A binder for molybdopterin converting factor subunit 1 from a Thermoplasmatota archaeon faces a mixed chemical problem. The site combines exposed nonpolar side chains, scattered charges of both signs, and a C-terminal tail ending in two glycines, which offers little but backbone to hold.

Target sequence: MSEESEVLVKFFASARDIVGKKDLKMEIQQNWKVEDVLETIFKKYPELEEMEDQLLISVNKDRTKKNEVLKDGDEIAVMPPVTGG

Starting antibody Fv: VH: QVQLVQSGAEVKKPGASVKVSCRASGYNITDSATSWVRQAPGQGLEWMGWILAELDYADYSQKLQGRVTMTTDTSTNTVYMELRTLQSDDTAVYYCARQEYFSPKKPEYERENVWGQGTTVTVSS VL: DVVMTQSPLSLPVTLGQPASISCRSSQSLLAKNGNNWVNWFQQGPGQSPRRLIYKASNRDSGVPDRFSGSGSGTDFTLKISRVEAEDVGVYYCMQTFQWTMTFGGGTKVEIK

Predicted starting complex, target first:
């Protein structure tokens, strides 16, 4: 019987175009944060890493929670930066 | 053709609220962010905040945090900005603008900047 | 917040002559991917703003090639190679590096 935790990573706009899918289920380890999830994603999708310092990241629709430890069933949203204005 | 059409001019008294609409045509408001920018008479442009319709998520300038709320109605392809507790220095023209996403694989999407015609809000006692 | 400082505040120009507008940021706007997150806008009298340049040097659709943007890091320039009568207005830089965006104070271009 597995005790593994899992998160849902959702990709929006051009992040979705880069990854080629709207979402991704990912097994996480104890004490993982968003940065650990992103490191894993960037290894598989290096084009997404090109905008790393500009990505909008939220956990359960809350941008202030990106530095908190992830829990089973958390939803992580990944948005590209905006160009326009 | 891509277009943003805003609601008409408003005259308000101090302490009231105003809600300005911004209706998009030629694109779906979930395809981009929408920003709001205001300009007091004779002054420069002031960024107020933006809303990400796909996430139903908004972020506001520090100055206006607590007084402004941005919302969407996807069924009418419309974005709203509500500013509460109005004072005379809130007198301005209020603009909505399309704020397109960075699109490295489809760079043509980054060239779709569109502004509304502006909505004059006058706050007088 | 990132402060954007424009100079000059007023720029009277003779028709057909070049114009140069400077914008300086309080911190670097150069991202790891090499993009500089600065836009330039033009606002004619009584009109809505219109974007001219995005990501420091990319001209928007329909913008004449007499407009060009350059710069990196903290120093950015908008140039008009030959000013025409329709170029009268106020020009603004804006940073989009942070999610809380900010405009420069504006530069009024007028024909002398």
């Amino acid at each position: 019987m597995s005790e593994e935790s899992e998160v849902l990573v959702k990709f929006f706009a051009s992040a979705r175009d880069i990854v080629g899918k709207k979402d991704l289920k990912m097994e996480i380890q104890q004490n993982w944060k968003v940065e650990d999830v992103l490191e894993t994603i960037f290894k598989k999708y290096p084009e997404l890493e090109e905008m790393e310092d500009q990505l909008l990241i939220s956990v359960n629709k809350d941008r202030t929670k990106k530095n908190e430890v992830l829990k089973d069933g958390d939803e992580i949203a990944v948005m590209p930066p905006v160009t326009g204005g | 053709q891509v277009q943003l059409v805003q609601s008409g001019a408003e005259v308000k008294k101090p302490g009231a609220s105003v809600k300005v609409s911004c209706r998009a045509s030629g694109y779906n408001i979930t395809d981009s962010a929408t920003s709001w920018v205001r300009q007091a008479p004779g002054q420069g442009l002031e960024w107020m905040g933006w809303i990400l319709a796909e996430l139903d998520y908004a972020d506001y300038s520090q100055k206006l945090q607590g007084r402004v709320t941005m919302t969407t109605d996807t069924s009418t392809n419309t974005v709203y900005m509500e500013l509460r507790t109005l004072q005379s220095d809130d007198t301005a023209v209020y603009y909505c603008a399309r704020q397109e996403y960075f699109s490295p694989k489809k760079p043509e999407y980054e060239r779709e900047n569109v502004w509304g015609q502006g909505t004059t809000v006058t706050v007088s006692s | 917040d990132v402060v954007m400082t424009q100079s000059p505040l007023s720029l009277p120009v003779t028709l057909g002559q070049p114009a140069s507008i400077s914008c300086r940021s309080s911190q670097s706007l150069l991202a790891k991917n090499g993009n500089n997150w600065v836009n330039w806008f033009q606002q004619g009298p009584g009109q809505s703003p219109r974007r001219l340049i995005y990501k420091a040097s990319n001209r928007d659709s329909g913008v004449p090639d007499r407009f060009s943007g350059s710069g990196s890091g903290t120093d950015f320039t908008l140039k008009i190679s030959r000013v025409e009568a329709e170029d009268v207005g106020v020009y603004y830089c804006m940073q989009t590096f942070q999610w809380t965006m900010t405009f420069g104070g504006g530069t009024k271009v007028e024909i002398k």

All structures and effects on binding described here are computed, with none measured. Binder residues are labelled HC (heavy chain) or LC (light chain) and numbered sequentially along each chain; unlabelled residues belong to the target. Each variant is compared with the parent sequence, the best design up to that point.

## Variant 1

Per the model, HC Asn113His with LC Gln98Asn moves binding upward. HC Asn113 only grazes Gly85, whereas the histidine lies against both Gly84 and Gly85, plausibly because a flat ring fits well against bare backbone. LC Asn98 makes a backbone hydrogen bond to Gln54, where glutamine has no lasting contact. Either change may be responsible, and both enter the parent sequence.

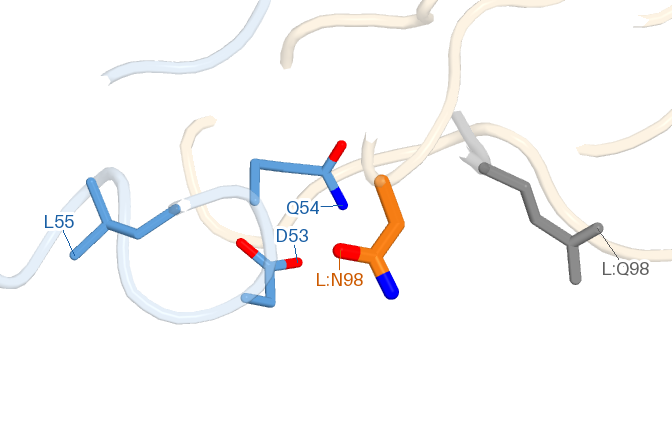
LC Gln98Asn beside Asp53, Gln54 and Leu55, with the old side chain gray, the new one orange and target residues blue. Here and below, any dashes link polar atoms that lie close in one sampled model; a bond that most other predictions lack is treated as absent in the text.

## Variant 2

As for HC Glu100His with LC Trp99Leu, the binder is predicted to end up binding worse. HC His100 keeps backbone bonding to Thr83 but loses Gly84. LC Trp99 covers Leu56 and Pro80 through Val82 and hydrogen-bonds to the Pro80 backbone; leucine, smaller and lacking a side-chain donor, reaches only Leu56 and Arg63. Neither change is kept.

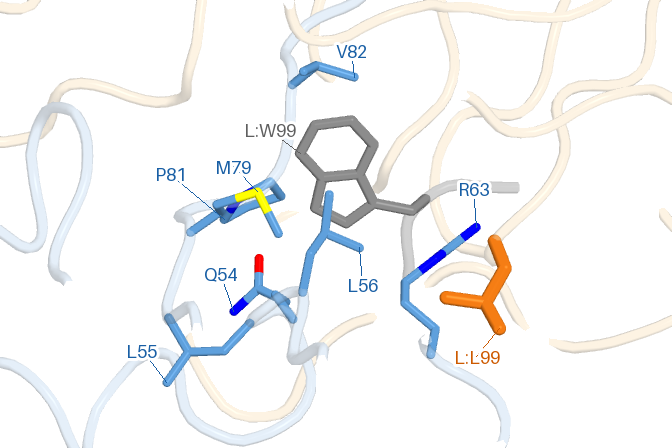
LC Trp99Leu near Leu56, Arg63, Pro81 and Val82.

## Variant 3

The HC Glu54Lys, LC Ala31Tyr mutant should, by prediction, bind far less avidly than the parent sequence. No reliable bound arrangement emerges, so only the old contacts offer clues. HC Glu54 pairs with Arg16, which a lysine would repel, and LC Ala31 rests against Gln54, where tyrosine may not fit. Both changes are discarded.

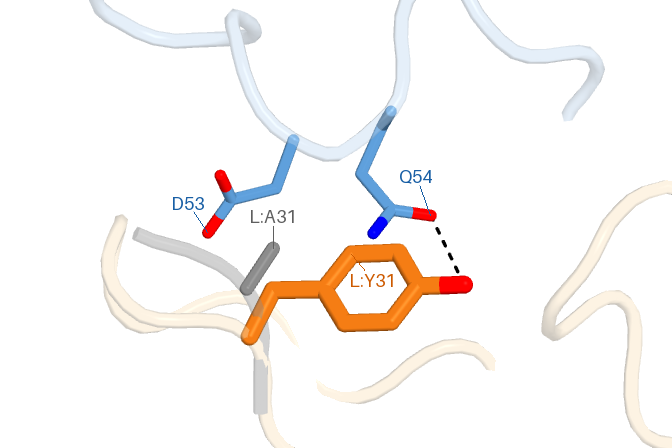
LC Ala31Tyr near Asp53 and Gln54.

## Variant 4

Following HC Phe102Asp and LC Thr96Arg, the target is expected to be bound worse. HC Asp102 retains the backbone bond to Pro81 but gives up Met51 and Ser14. LC Arg96 keeps threonine's bond to the Val82 backbone and adds bulk against Val82 and Thr83. HC Gln99 and HC Glu100 lose their bonds to Gly84, suggesting a displaced tail. The parent sequence stands.

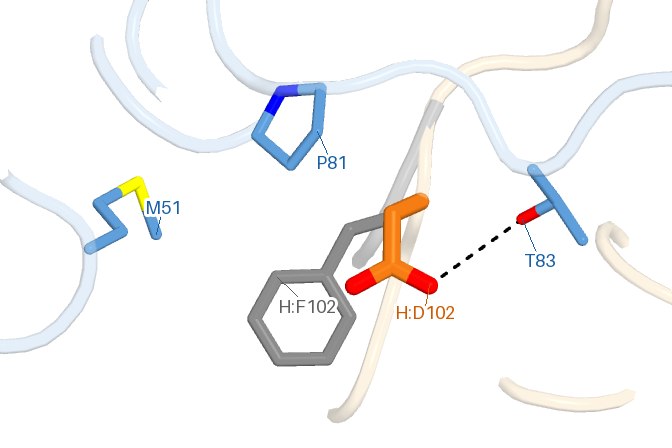
HC Phe102Asp near Met51, Pro81 and Thr83.

## Variant 5

The computed verdict on HC Asp59Tyr with HC His113Arg is poorer binding. HC Tyr59 still touches Arg63 but cannot form aspartate's salt bridge. HC Arg113 hydrogen-bonds to Thr83 instead of lying against the terminal glycines. Either loss could explain the result, and the pair is dropped.

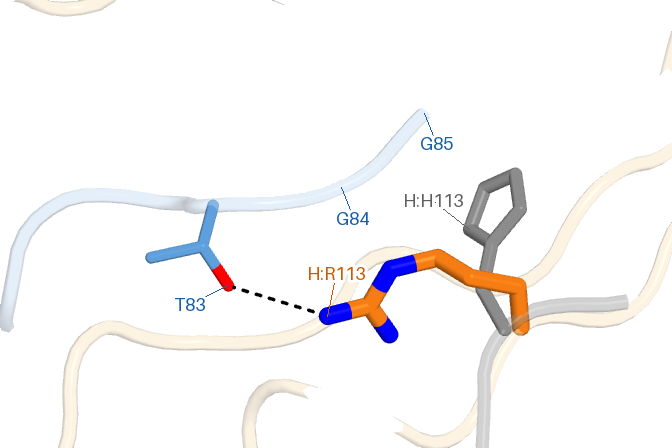
HC His113Arg near Thr83, Gly84 and Gly85.

## Variant 6

Swapping in HC Phe102Asp and HC Lys105Tyr is predicted to make a stronger binder. HC Asp102 again loses Met51 and Ser14 while holding the Pro81 backbone. HC Tyr105 abandons lysine's salt bridge to Glu47 and its contacts with Asp17 and Ile18. These losses do not explain the gain, though HC Tyr57, HC Gln99 and LC Lys32 pick up contacts. Both changes are carried forward, and suspicion in variant 4 shifts toward LC Arg96.

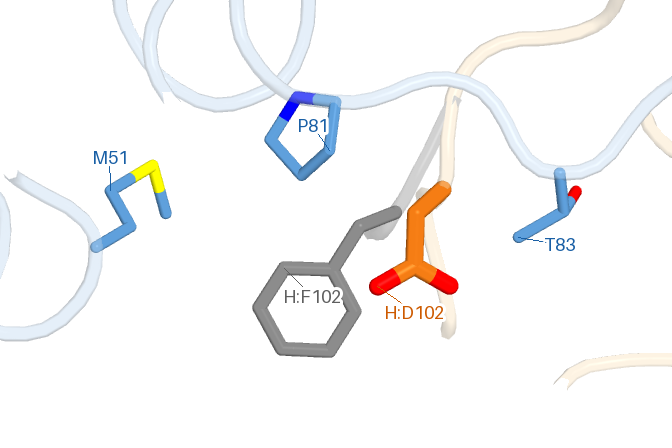
HC Phe102Asp with Met51, Pro81 and Thr83.

## Variant 7

With HC Tyr57Gly and HC Ala97Gln, modelled binding moves downward. HC Tyr57 spreads over Ser58, Lys61, Asp62 and Met79 and bonds to the Arg63 backbone; glycine does none of this, and nearby HC Glu54 loses its salt bridge. HC Gln97 gains a bond to the Gly85 backbone, apparently too little compensation. Neither change is retained.

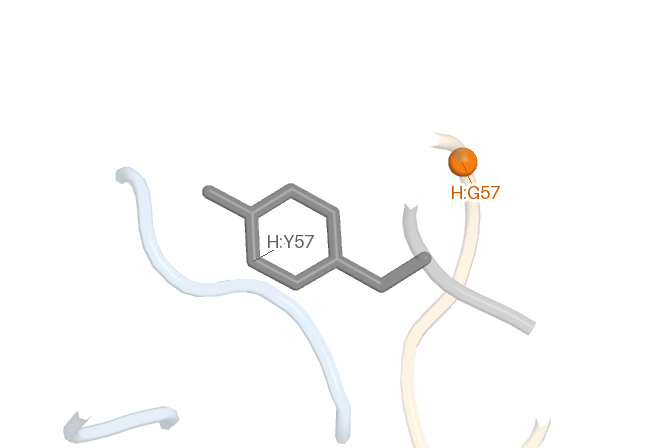
HC Tyr57Gly, with the old binder laid onto the new pose and no target residue close enough to draw.

## Variant 8

With HC Asp59Asn and HC Tyr101Trp, the binder ends up binding far worse in the model. HC Asn59 reduces the Arg63 salt bridge to a hydrogen bond. HC Tyr101, in CDR-H3, sits against Ala13, Pro80 and Val82, but the larger tryptophan touches Phe12 and Ala13 instead, leaving the base of the tail. The variant is set aside.

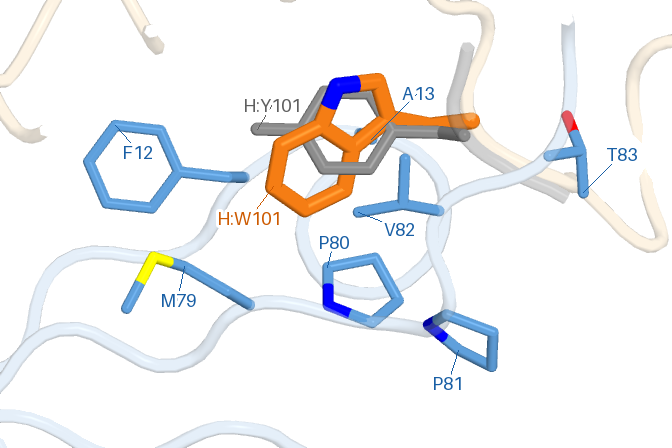
HC Tyr101Trp among Phe12, Ala13, Pro80 and Val82.

## Variant 9

The HC Tyr101Pro, LC Met94Ala mutant is expected to bind much less avidly. HC Pro101 reaches only Ala13, and LC Ala94 is too short to meet Gly85 as methionine does. The tail thus loses nonpolar support at both ends, a likely cause of the drop. The parent sequence remains.

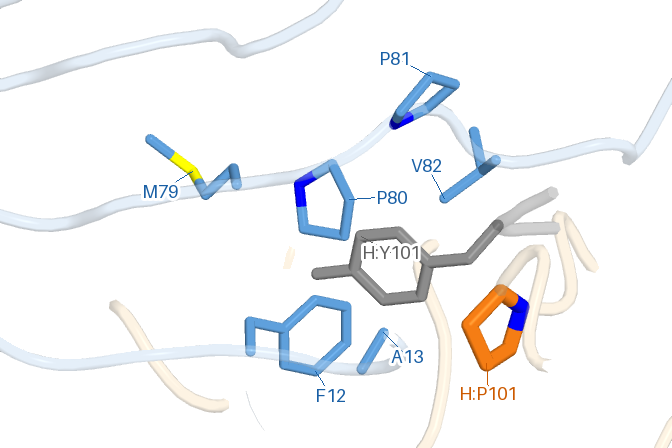
HC Tyr101Pro near Ala13, Pro80 and Val82.

## Variant 10

After HC Ser35Asn and LC Lys55Leu, the target is predicted to be bound far worse. HC residue 35 grazes Gly85 before and after, and LC residue 55 still rests on Thr83. LC Asn33 loses a bond to Gln54 and LC Trp99 its packing on Pro80, but the contacts hardly account for so large a decline. Both changes are rejected.

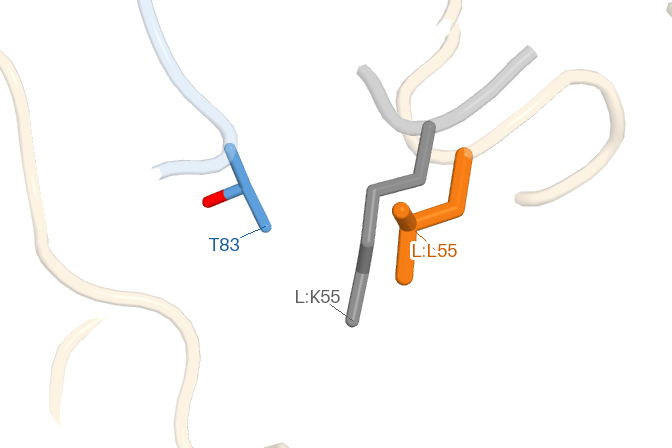
LC Lys55Leu beside Thr83.

## Variant 11

For HC Leu55Tyr with HC Tyr57Asp, the prediction is much poorer binding. HC Tyr55 keeps Phe12 and adds Ala77 and a hydrogen bond to Glu75, but leaves Met79. HC Asp57 forms a salt bridge with Arg63 at the expense of the ring's broad contact. As in variant 7, new polar bonds do not seem to make up for that ring. Neither change is adopted.

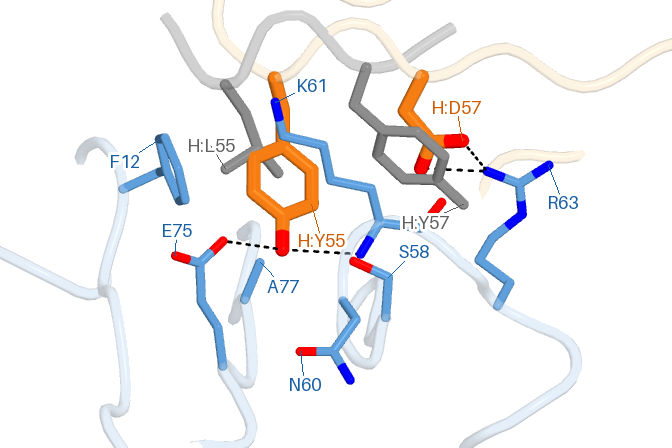
HC Leu55Tyr and HC Tyr57Asp near Phe12, Lys61, Arg63, Glu75 and Ala77.

## Variant 12

Introducing HC Leu55Ile and HC Tyr101Asn leaves a far weaker binder in the model. HC Ile55 keeps Phe12 but trades Met79 for Lys10. HC Asn101 bonds to Asp17 and the Ser14 backbone while releasing Pro80 and Val82, which probably need nonpolar cover. HC Tyr57 also loses much of its hold. The parent sequence is unchanged.

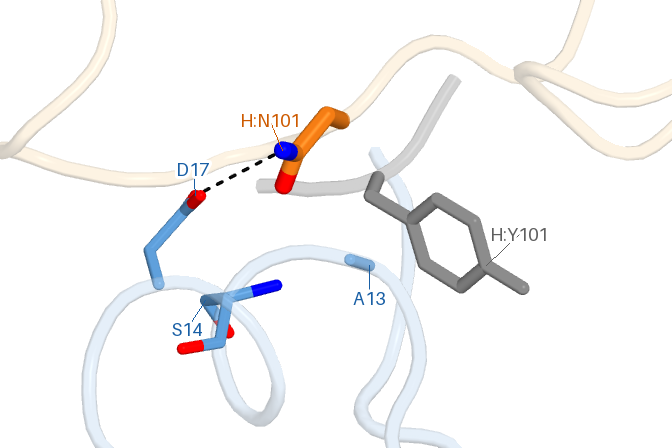
HC Tyr101Asn near Ala13, Ser14 and Asp17, with the old binder laid onto the new pose.

## Variant 13

According to the model, HC Leu52Ile with HC Leu55Asp moves binding upward. Both positions lie in CDR-H2. HC Ile52 contacts Met79 just as leucine does. HC Asp55 preserves the contacts with Phe12 and Met79 and the backbone bond to Lys61, and adds a salt bridge to Lys10. Gaining a charge pair without surrendering packing is a plausible explanation, although the changes are not tested separately. Both join the parent sequence.

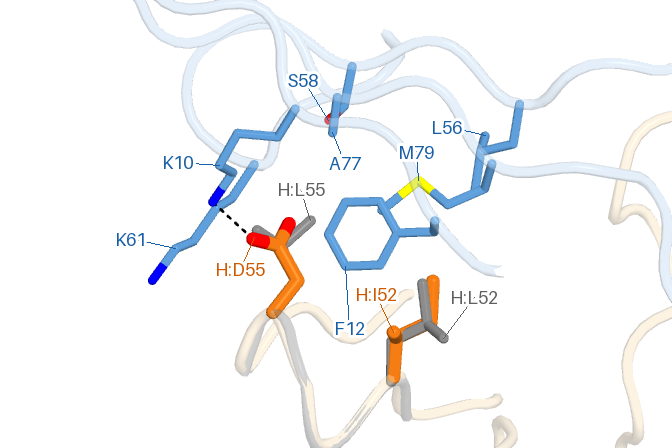
HC Leu55Asp and HC Leu52Ile near Lys10, Phe12, Lys61 and Met79.

## Variant 14

As for HC Ile52Asn with LC Trp37Phe, predicted binding ends up far worse. HC Asn52 still meets Met79, but presents a polar amide to a nonpolar side chain. LC Trp37 hydrogen-bonds to Gln54 and spans Pro81 through Thr83; phenylalanine lacks the indole NH and touches only Gln54 and Pro81. The pair is discarded.

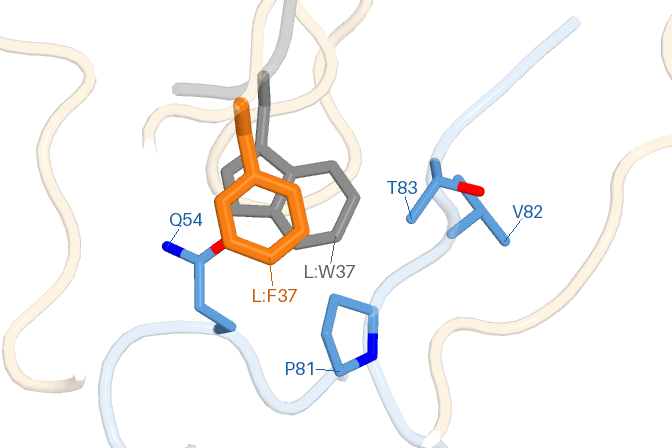
LC Trp37Phe near Gln54, Pro81, Val82 and Thr83.

## Variant 15

The HC Tyr101Asn, LC Phe97Leu mutant should bind far less avidly, the model indicates. LC Leu97 settles against Gln54, which phenylalanine only brushes, while HC Asn101 retains Ala13 alone. Asparagine here has now accompanied large declines with two different partners, pointing toward the missing ring. Neither change is kept.

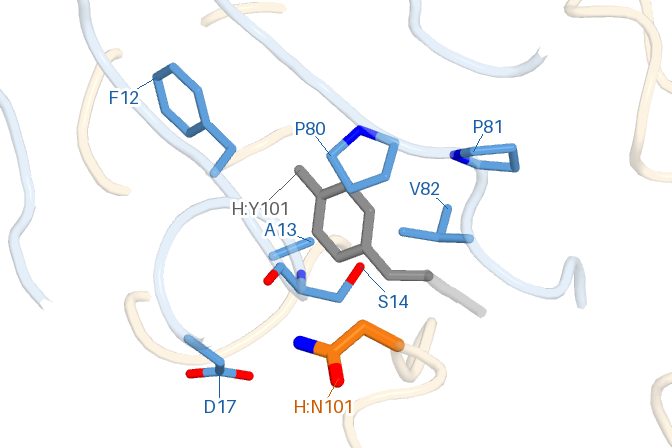
HC Tyr101Asn near Ala13, Pro80 and Val82.

## Variant 16

Following HC Glu54Asp and HC Gln99His, the target is expected to be bound much worse. HC Asp54 preserves both the Phe12 contact and the Arg16 salt bridge. HC His99 still touches Val82 and Gly84 but loses Gly85 and glutamine's bond to the Gly84 backbone. That loss may matter, as may the shorter acid's reach, since HC Asp55 and HC Tyr57 also shed contacts. The parent sequence stands.

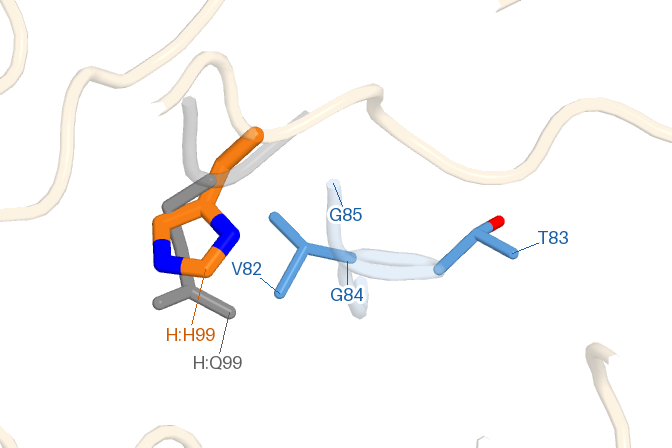
HC Gln99His near Val82, Gly84 and Gly85.

## Variant 17

The computed result for HC Ala97Pro with LC Thr96Arg is much poorer binding. HC Pro97 merely skims Gly85, like alanine, though it could strain the base of CDR-H3. LC Arg96 touches Val82 but this time lacks threonine's hydrogen bond. Together with variant 4, this suggests that arginine is too bulky beside the tail. Both changes are dropped.

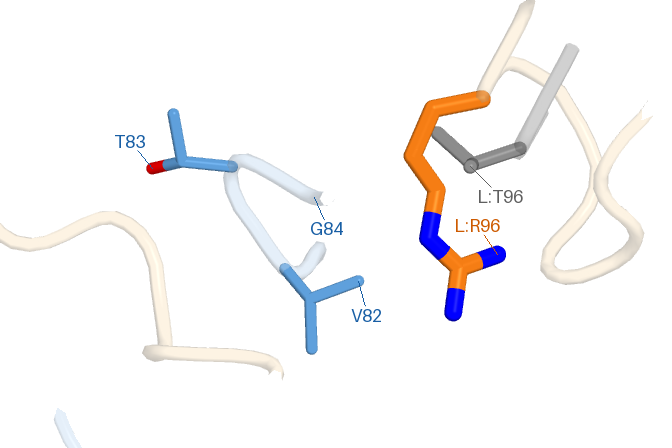
LC Thr96Arg near Val82, Thr83 and Gly84.

## Variant 18

Swapping in HC Asp59Gly and HC Tyr101Ser is predicted to give a far weaker binder. HC Gly59 has no side chain to pair with Arg63, and HC Ser101 touches Ala13 without reaching Pro80 or Val82. Both losses echo earlier variants, and neither change is retained.

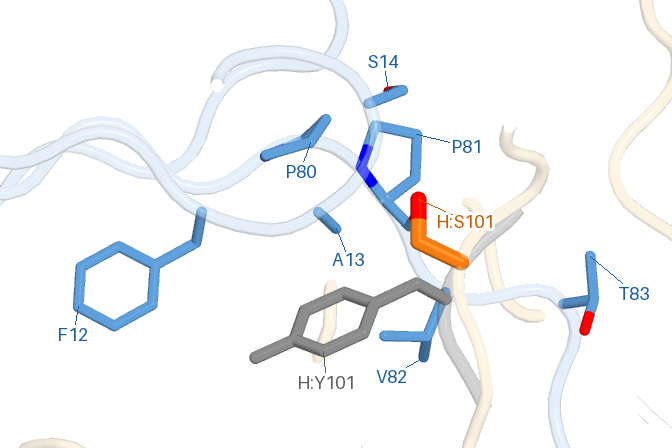
HC Tyr101Ser near Ala13, Pro80 and Val82.

## What the predictions favor

The best design is variant 13, with a confidently modelled interface and predicted binding far better than that of the starting Fv. It carries HC Leu52Ile, HC Leu55Asp, HC Phe102Asp, HC Lys105Tyr, HC Asn113His and LC Gln98Asn.

Final sequence: VH: QVQLVQSGAEVKKPGASVKVSCRASGYNITDSATSWVRQAPGQGLEWMGWIIAEDDYADYSQKLQGRVTMTTDTSTNTVYMELRTLQSDDTAVYYCARQEYDSPYKPEYEREHVWGQGTTVTVSS VL: DVVMTQSPLSLPVTLGQPASISCRSSQSLLAKNGNNWVNWFQQGPGQSPRRLIYKASNRDSGVPDRFSGSGSGTDFTLKISRVEAEDVGVYYCMQTFNWTMTFGGGTKVEIK

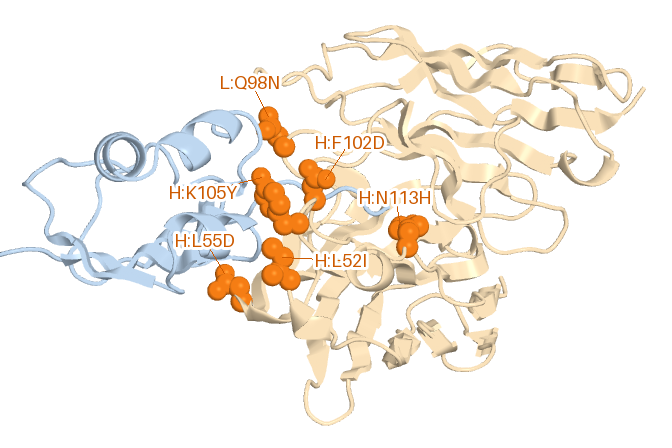
The final complex, with the target pale blue, the binder pale orange and side chains that differ from the start as orange spheres.

Because the changes come in pairs, preferences at single positions are inferences. The predictions favor enclosing the tail, Pro80 through Gly85, with rings and well-placed hydrogen bonds. HC Tyr101, LC Trp37 and LC Trp99 cover its base, while HC His113 and LC Met94 meet its glycine end. HC Gln99, HC Glu100 and LC Thr96 bond to its backbone. HC residue 102 holds Pro81 through its own backbone and needs no ring.

Beside the tail, the favored CDR-H2 has a nonpolar residue at HC 52 against Met79 and a tyrosine at HC 57 across Ser58, Lys61 and Asp62. Its acids match the target's positive charges: HC Glu54 with Arg16, HC Asp55 with Lys10, and HC Asp59 with Arg63.

The predictions argue against removing those charge pairs, shrinking the tryptophans, or placing arginine at LC 96 or HC 113. Above all, they favor keeping HC Tyr101, since every variant that replaces it, whether with a larger, smaller or more polar residue, loses contact with Pro80 and Val82 and is predicted to bind far worse.